A nanobody against a helix-turn-helix regulator from Anaerotignum

The surface that the nanobody covered on its target, a helix-turn-helix transcriptional regulator from Anaerotignum, consisted mainly of two helices and the short loop between them. It presented methionines and leucines alongside polar side chains and exposed backbone. All structures and binding outcomes described here were predicted by computation rather than measured.

The target sequence was: MFFFFFFWEFPNILSERLTHAMEKMNMDISTLALLANISPVTVQRWLSGEYEPRNKNLRAIAHVLNTSSSYLNGEVN

The starting nanobody, numbered sequentially along its chain, was: QLQLVESGGGLVQAGGSLRLSCTASGRATYIGWFRQGPGKEREFVALINTDGGITYYADSVKGRFTISRDNAKNTLYLQMNSLKSEDTAVYYCAANVVTRPGGISDIYWGKGTRVTVSS

Co-folded model of the target and the binder:
Amino acid sequence: MFFFFFFWEFPNILSERLTHAMEKMNMDISTLALLANISPVTVQRWLSGEYEPRNKNLRAIAHVLNTSSSYLNGEVN
Amino acid sequence: QLQLVESGGGLVQAGGSLRLSCTASGRATYIGWFRQGPGKEREFVALINTDGGITYYADSVKGRFTISRDNAKNTLYLQMNSLKSEDTAVYYCAANVVTRPGGISDIYWGKGTRVTVSS
């Protein structure tokens, strides 16, 4: 029972992995948006699961977070 | 509330070196340098994370610019070597204080220091 509520905390794999990467870097939405040259509202919408980044933006945030696009979008572990 | 004061800008010949400084009024989580060239949009140059010593550089400056900080003095440095005419810009110090990962914080900006690279 308790385990099911943890799955509902993240709308999708991108949101979960983006959140965890930002936590590891002690980075907030404002800093990520600034470094990736993306609006903070756009980053908020990715985190909420409203939509997912396209390849250009996915590569930009992966670079800033020192990770890979394939990790963030769930293609690899 | 965080105040940032840049210094060290000036006129320098291509191939030369210059060191910029930024003194902060308090501790920052991320602090770094952005620049705006004539008729261009502001662009990222370099950033350093206080806690981990993690550094980021724009591709255009990698190998030529070095960011560092002295936490005891709350001072950030940008060592600029092998300067090129395209490095001509107003250089801004920028910083934030992250209170919560995944949250939103204000970005604080200095007034800028002018760097002119002549050929």

At the outset, binder Phe34, Phe44, Leu47, Ile107 and Trp109 covered target Leu34 and Leu35, while binder residues 101 to 105 ran past target Glu23 and Met27 to Ser30. Each mutant was made from, and compared with, the best design so far, called the parent.

The first mutant combined Thr29Ser with Gly102Glu. The threonine had grazed target Asn26, and the glycine had shared a backbone hydrogen bond with target Met27. The modelled interface deteriorated sharply, and no reliable binding position emerged. A glutamate near target Asp28 may have been repelled, although neither change was tested alone.

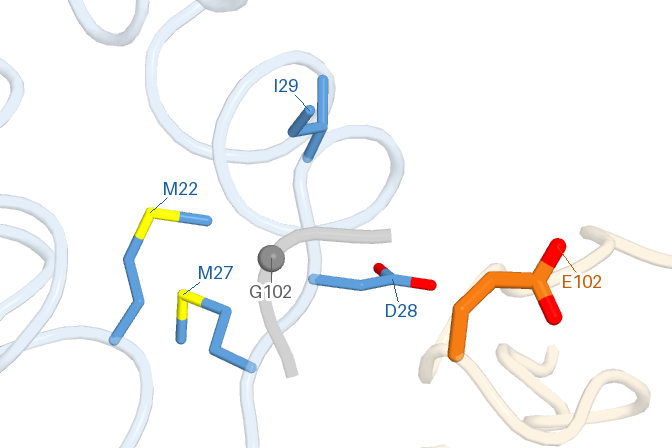
Gly102Glu laid onto the parent's pose, with the old residue gray, the new one orange and target Met22, Met27, Asp28 and Ile29 blue. These views use one predicted model apiece and draw its polar contacts as dashes; the description keeps to bonds found in a majority of the models.

Gly103Lys replaced a glycine whose backbone bonded to that of target Ile29. The modelled interface was essentially unchanged. The bond survived, as one needing no side chain could, while binder Pro101 gained a backbone bond to target Ile29 and binder Gly102 lost its own to target Met27.

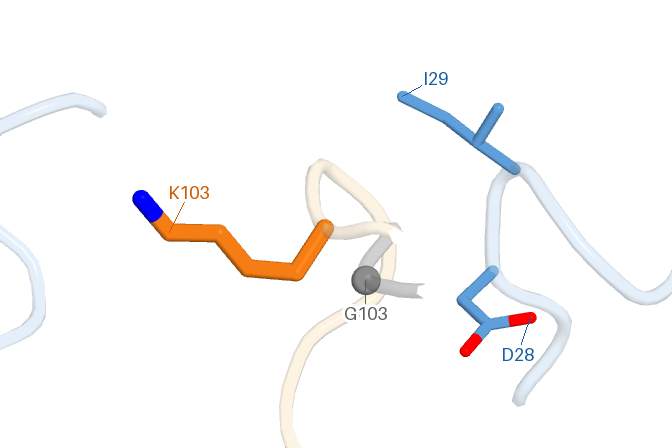
Gly103Lys beside target Asp28 and Ile29.

Asn49Leu altered a residue in marginal contact with target Met25. The modelled interface neither improved nor deteriorated appreciably. Leucine also only brushed the methionine, so it probably buried little extra nonpolar surface.

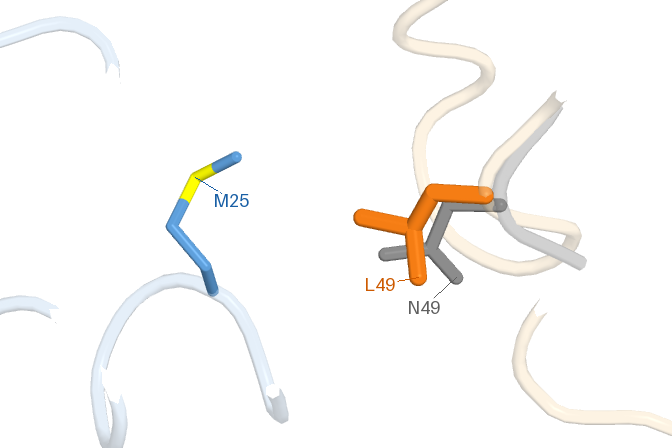
Asn49Leu beside target Met25.

Ile104Thr put a smaller, polar residue where isoleucine had rested against target Ile29. The modelled interface improved, and this mutant became the parent. Threonine kept the contact, and binder Asn96 gained a hydrogen bond to target Asp28, suggesting that the benefit came partly from a resettling of the binder's loop.

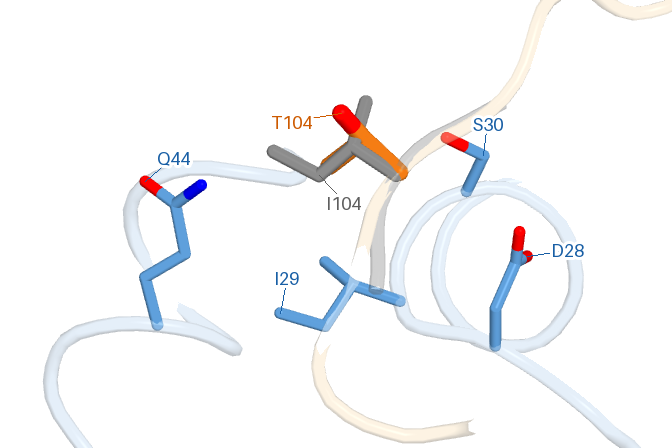
Ile104Thr with target Asp28, Ile29, Ser30 and Gln44.

Leu47Ile, Asn49Trp and Pro101His came together. The leucine had touched target Leu35 and the asparagine had grazed target Met25, while the proline lay against target Met22 and Glu23 and bonded to the Ile29 backbone. A large deterioration of the modelled interface followed. Isoleucine kept its contact and tryptophan reached target Met25, Met27 and Thr31, but histidine retained only Glu23. Binder Phe44 left target Leu35, and the new bond to target Asp28 vanished. The bulkier residues may have displaced their neighbours.

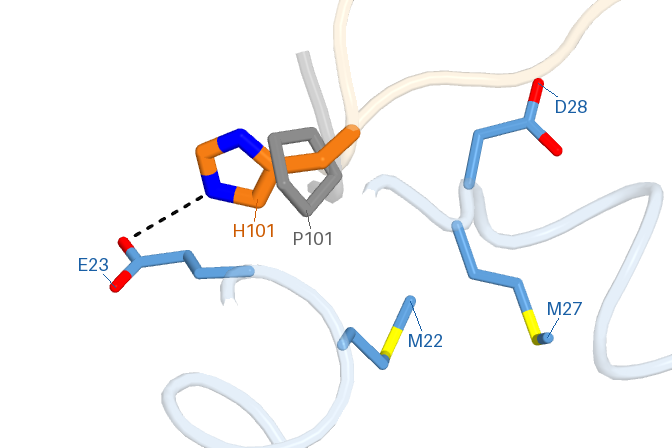
Pro101His with target Met22, Glu23, Met27 and Asp28.

The next mutant carried Ile54Asn, Gly102Phe and Gly103Val. The isoleucine had contacted target Met25 and Asn66; the first glycine skimmed target Ile29, and the second bonded to its backbone. The modelled interface deteriorated greatly. Phenylalanine reached target Thr19 and Glu23, valine kept the backbone bond, and hydrogen bonds formed elsewhere, but asparagine scarcely met target Met25. Lost packing or reduced loop flexibility may have outweighed the gains.

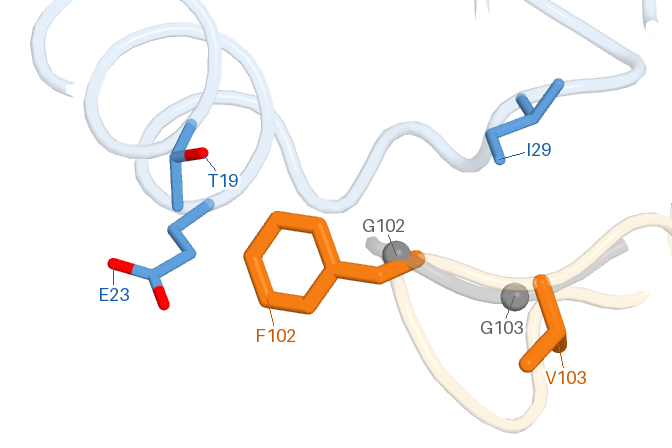
Gly102Phe and Gly103Val with target Thr19, Glu23 and Ile29.

Asp51Gly, Asn96Arg and Thr104Pro affected, respectively, a faint contact with target Asn26, hydrogen bonds to target Asp28 and Thr31, and packing against target Ile29. The modelled interface deteriorated severely, leaving the binder's position uncertain. Glycine loosens a backbone, proline restricts it and arginine needs room, so any of the three could have contributed.

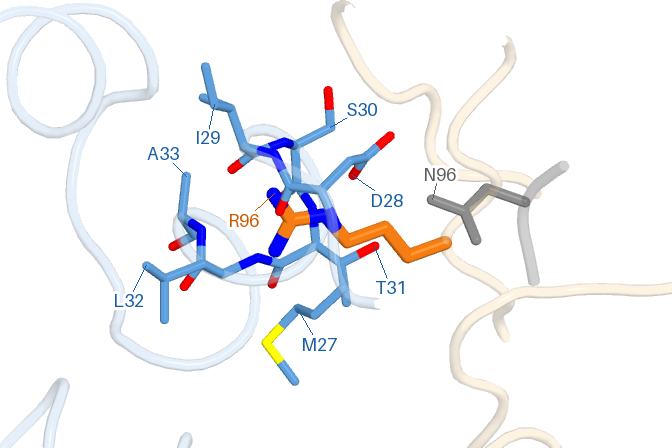
Asn96Arg laid onto the parent's pose, near target Asp28, Ser30 and Thr31.

Pro101Ser was paired with Ile107Trp. The proline had engaged target Met22, Glu23 and Ile29, and the isoleucine target Ser30 and Leu34. On balance the modelled interface held steady. Serine kept the packing but not the backbone bond, and tryptophan met target Thr31 and Leu34 as binder Trp109 lost that leucine. With small additions elsewhere, gains and losses apparently cancelled.

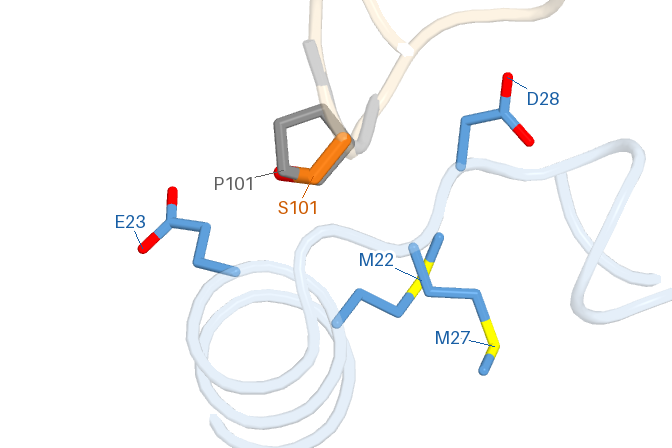
Pro101Ser with target Met22, Glu23, Met27 and Asp28.

Asn96Lys, made alone, replaced the amide that bonded to target Asp28 and Thr31. The modelled interface deteriorated sharply, and the binder could not be placed with confidence. A positive charge near an aspartate was evidently insufficient in this parent, though there were no dependable contacts to show why.

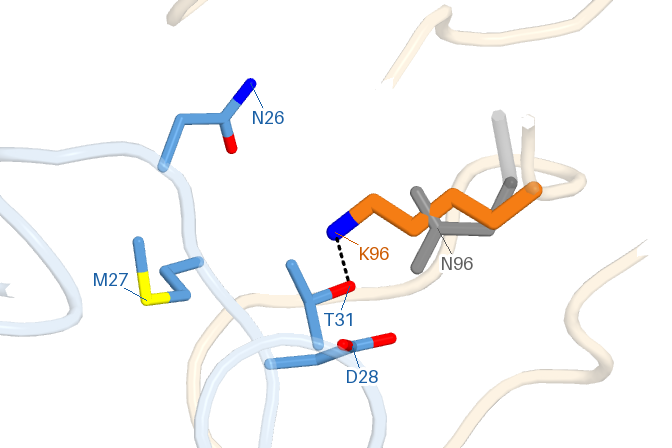
Asn96Lys with target Asn26, Met27, Asp28 and Thr31.

Another mutant joined Thr29Val, Val98Gln and Pro101Ala. The threonine had brushed target Asn26, the valine had leaned on target Asn26 and Asp28, and the proline had held target Met22, Glu23 and Ile29. The modelled interface deteriorated heavily, with no trustworthy arrangement of the complex. Disturbed packing around the target's loop was a plausible cause.

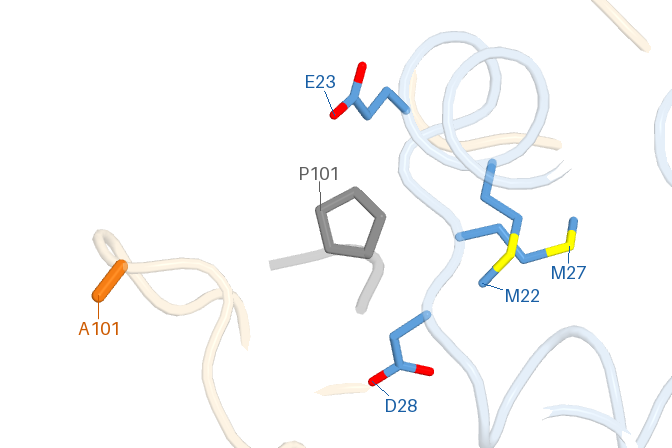
Pro101Ala laid onto the parent's pose, near target Met22 and Glu23.

Asn96Lys was then combined with Ile107Phe, changing both the residue bonded to target Asp28 and Thr31 and the one lying against target Ser30 and Leu34. The modelled interface improved greatly, and both changes passed into the parent. Lysine formed a salt bridge with target Asp28 and hydrogen bonds to Ser30 and Thr31. The new phenylalanine and binder Phe44 met target Leu34, which binder Trp109 released, and binder Asn49 bonded to the backbone of target Met25. Because lysine alone had been harmful, the phenylalanine may have seated the binder so that the amine could reach its partners. Ile107Phe was not tested separately.

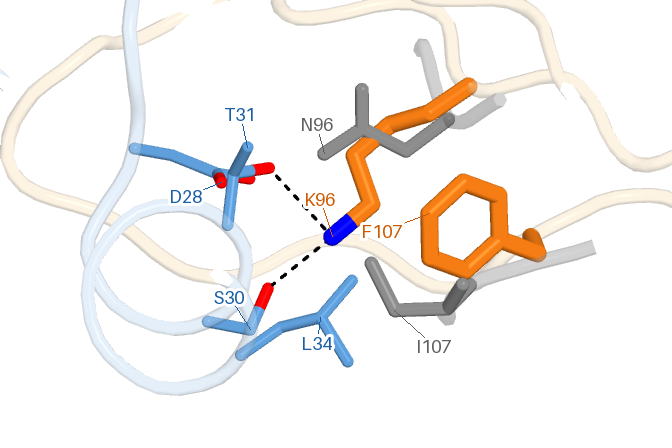
Asn96Lys and Ile107Phe with target Asp28, Ser30, Thr31 and Leu34.

Pro101Arg replaced a proline that, in this parent, rested on target Glu23. The modelled interface deteriorated steeply, and no convincing binding position remained. Any attraction to the glutamate presumably failed to offset putting a long, flexible side chain in place of a compact ring.

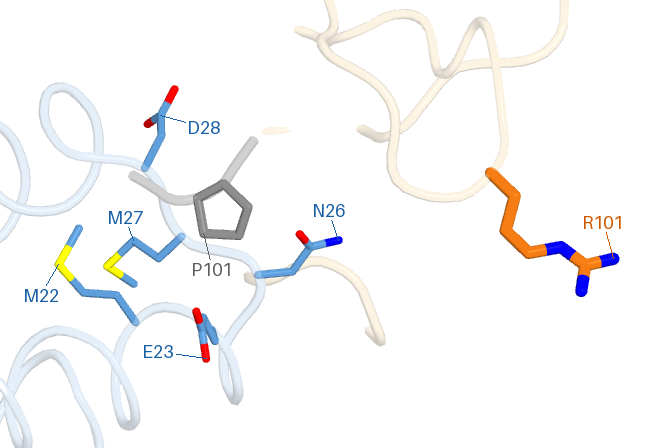
Pro101Arg laid onto the parent's pose, near target Met22, Glu23 and Asp28.

Ile31Met, Gly52Ser and Gly103Gln followed. Only the last position had a persistent contact, the backbone bond to target Ile29. The modelled interface improved, and all three changes were carried forward. Glutamine kept that bond, and the other two residues still made no lasting contact. Binder Pro101 regained target Met22, while binder Tyr30 lost target Thr31. These small shifts did not explain the improvement.

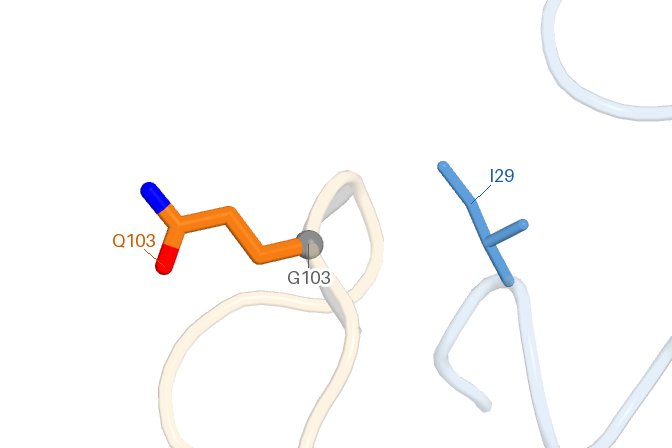
Gly103Gln beside target Ile29.

Thr29His, Tyr30Met and Tyr56Val replaced a threonine touching target Asn26 and two tyrosines. Binder Tyr30 had contacted target Met27 and bonded to the Met25 backbone; binder Tyr56 had covered target Leu35 and Val64 and bonded to the latter's backbone. The deterioration of the modelled interface was large. Histidine kept its contact, but methionine met only target Thr31 and valine only target Leu35, and the binder's long loop rearranged its contacts. Losing both tyrosine hydrogen bonds probably mattered.

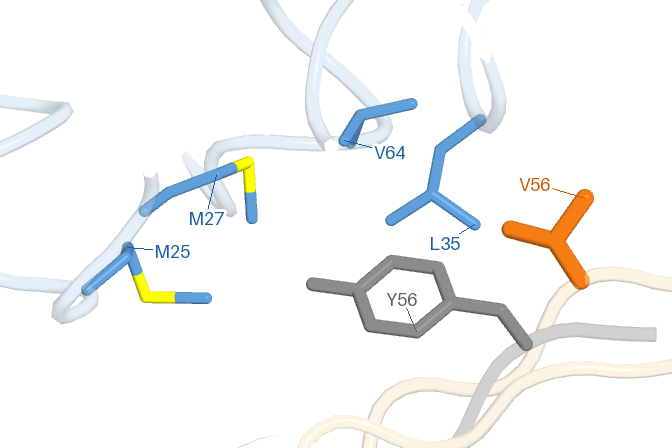
Tyr56Val with target Met25, Met27, Leu35 and Val64.

Pro101Leu and Thr104Tyr enlarged two residues, the first in contact with target Met22, Glu23 and Ile29, the second now with target Ser30. The modelled interface deteriorated severely, and the binder's placement became unreliable. This closely fitted loop may have lacked room for the added bulk.

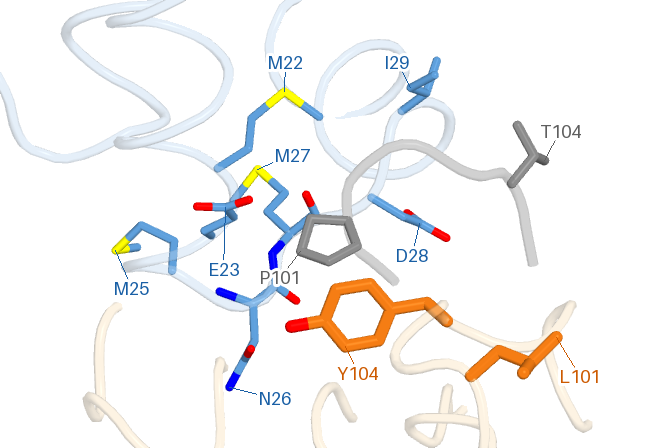
Pro101Leu and Thr104Tyr laid onto the parent's pose, near target Met22, Glu23, Asp28 and Ile29.

Asn49Tyr exchanged the amide bonded to the backbone of target Met25 for an aromatic side chain. The modelled interface deteriorated greatly. Tyrosine kept the bond and added packing against target Met25 and Met27, but binder Tyr30 lost both residues and moved to target Thr31. The new ring seemed to compete for a site that was already well occupied.

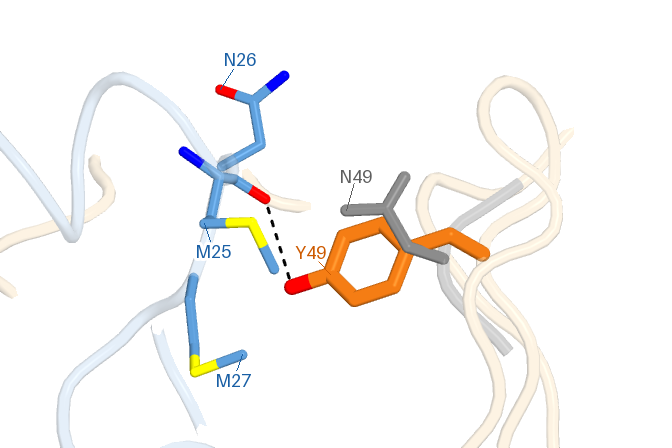
Asn49Tyr with target Met25, Asn26 and Met27.

Thr29Asn and Lys96Leu changed the residue against target Asn26 and the lysine linking target Asp28, Ser30 and Thr31. The modelled interface deteriorated sharply. Both replacements made only glancing contacts, and binder Phe107 lost target Leu34. Leucine's side chain can form neither salt bridges nor hydrogen bonds, which was probably the main cost.

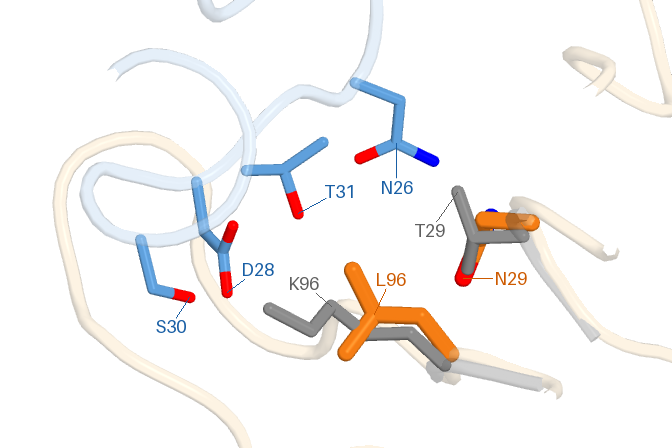
Lys96Leu and Thr29Asn with target Asn26, Asp28, Ser30 and Thr31.

Thr29Ser, Asn49Leu and Ser105Lys were made together. The threonine had touched target Asn26 and the asparagine had bonded to target Met25; the serine had bonded to target Asp28 and Ser30 through its backbone, and to Asp28 through its hydroxyl. The modelled interface deteriorated by a wide margin. Binder Ser29 gained a hydrogen bond to target Asn26, but lysine kept only the backbone bonds, and binder positions 30 and 49 both lost their bonds to target Met25. Those polar losses offered a likely explanation.

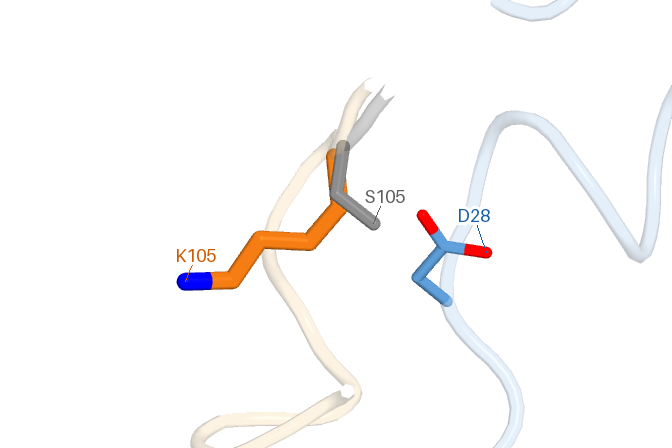
Ser105Lys beside target Asp28.

The best design overall carried Ile31Met, Gly52Ser, Asn96Lys, Gly103Gln, Ile104Thr and Ile107Phe. Its modelled interface was confidently predicted and greatly improved over the starting one.

Its sequence was: QLQLVESGGGLVQAGGSLRLSCTASGRATYMGWFRQGPGKEREFVALINTDSGITYYADSVKGRFTISRDNAKNTLYLQMNSLKSEDTAVYYCAAKVVTRPGQTSDFYWGKGTRVTVSS

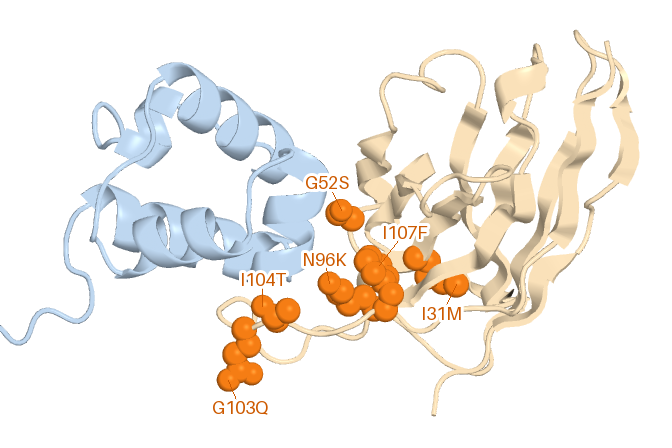
The final complex, with the target pale blue, the binder pale orange and side chains that differ from the start as orange spheres.

The predictions favored a binder that met target Asp28, Ser30 and Thr31 with lysine at position 96, but only when phenylalanine at 107 accompanied it. That ring joined binder Phe34, Phe44 and Leu47 in a nonpolar cover over target Leu34 and Leu35. The favored binder also kept Tyr30, Asn49 and Tyr56 for hydrogen bonds to the target's backbone, and compact Pro101, Thr104 and Ser105 along the stretch from target Met22 to Ser30. Binder position 103 bonded through its backbone and accepted long polar side chains.

The predictions disfavored arginine at binder position 101 and tyrosine at 49. Less certainly, because the changes came in groups, they also disfavored other bulky residues at 101, 102 and 104, leucine at 96, and removal of the two tyrosines. Added contacts tended not to help when they displaced existing hydrogen bonds.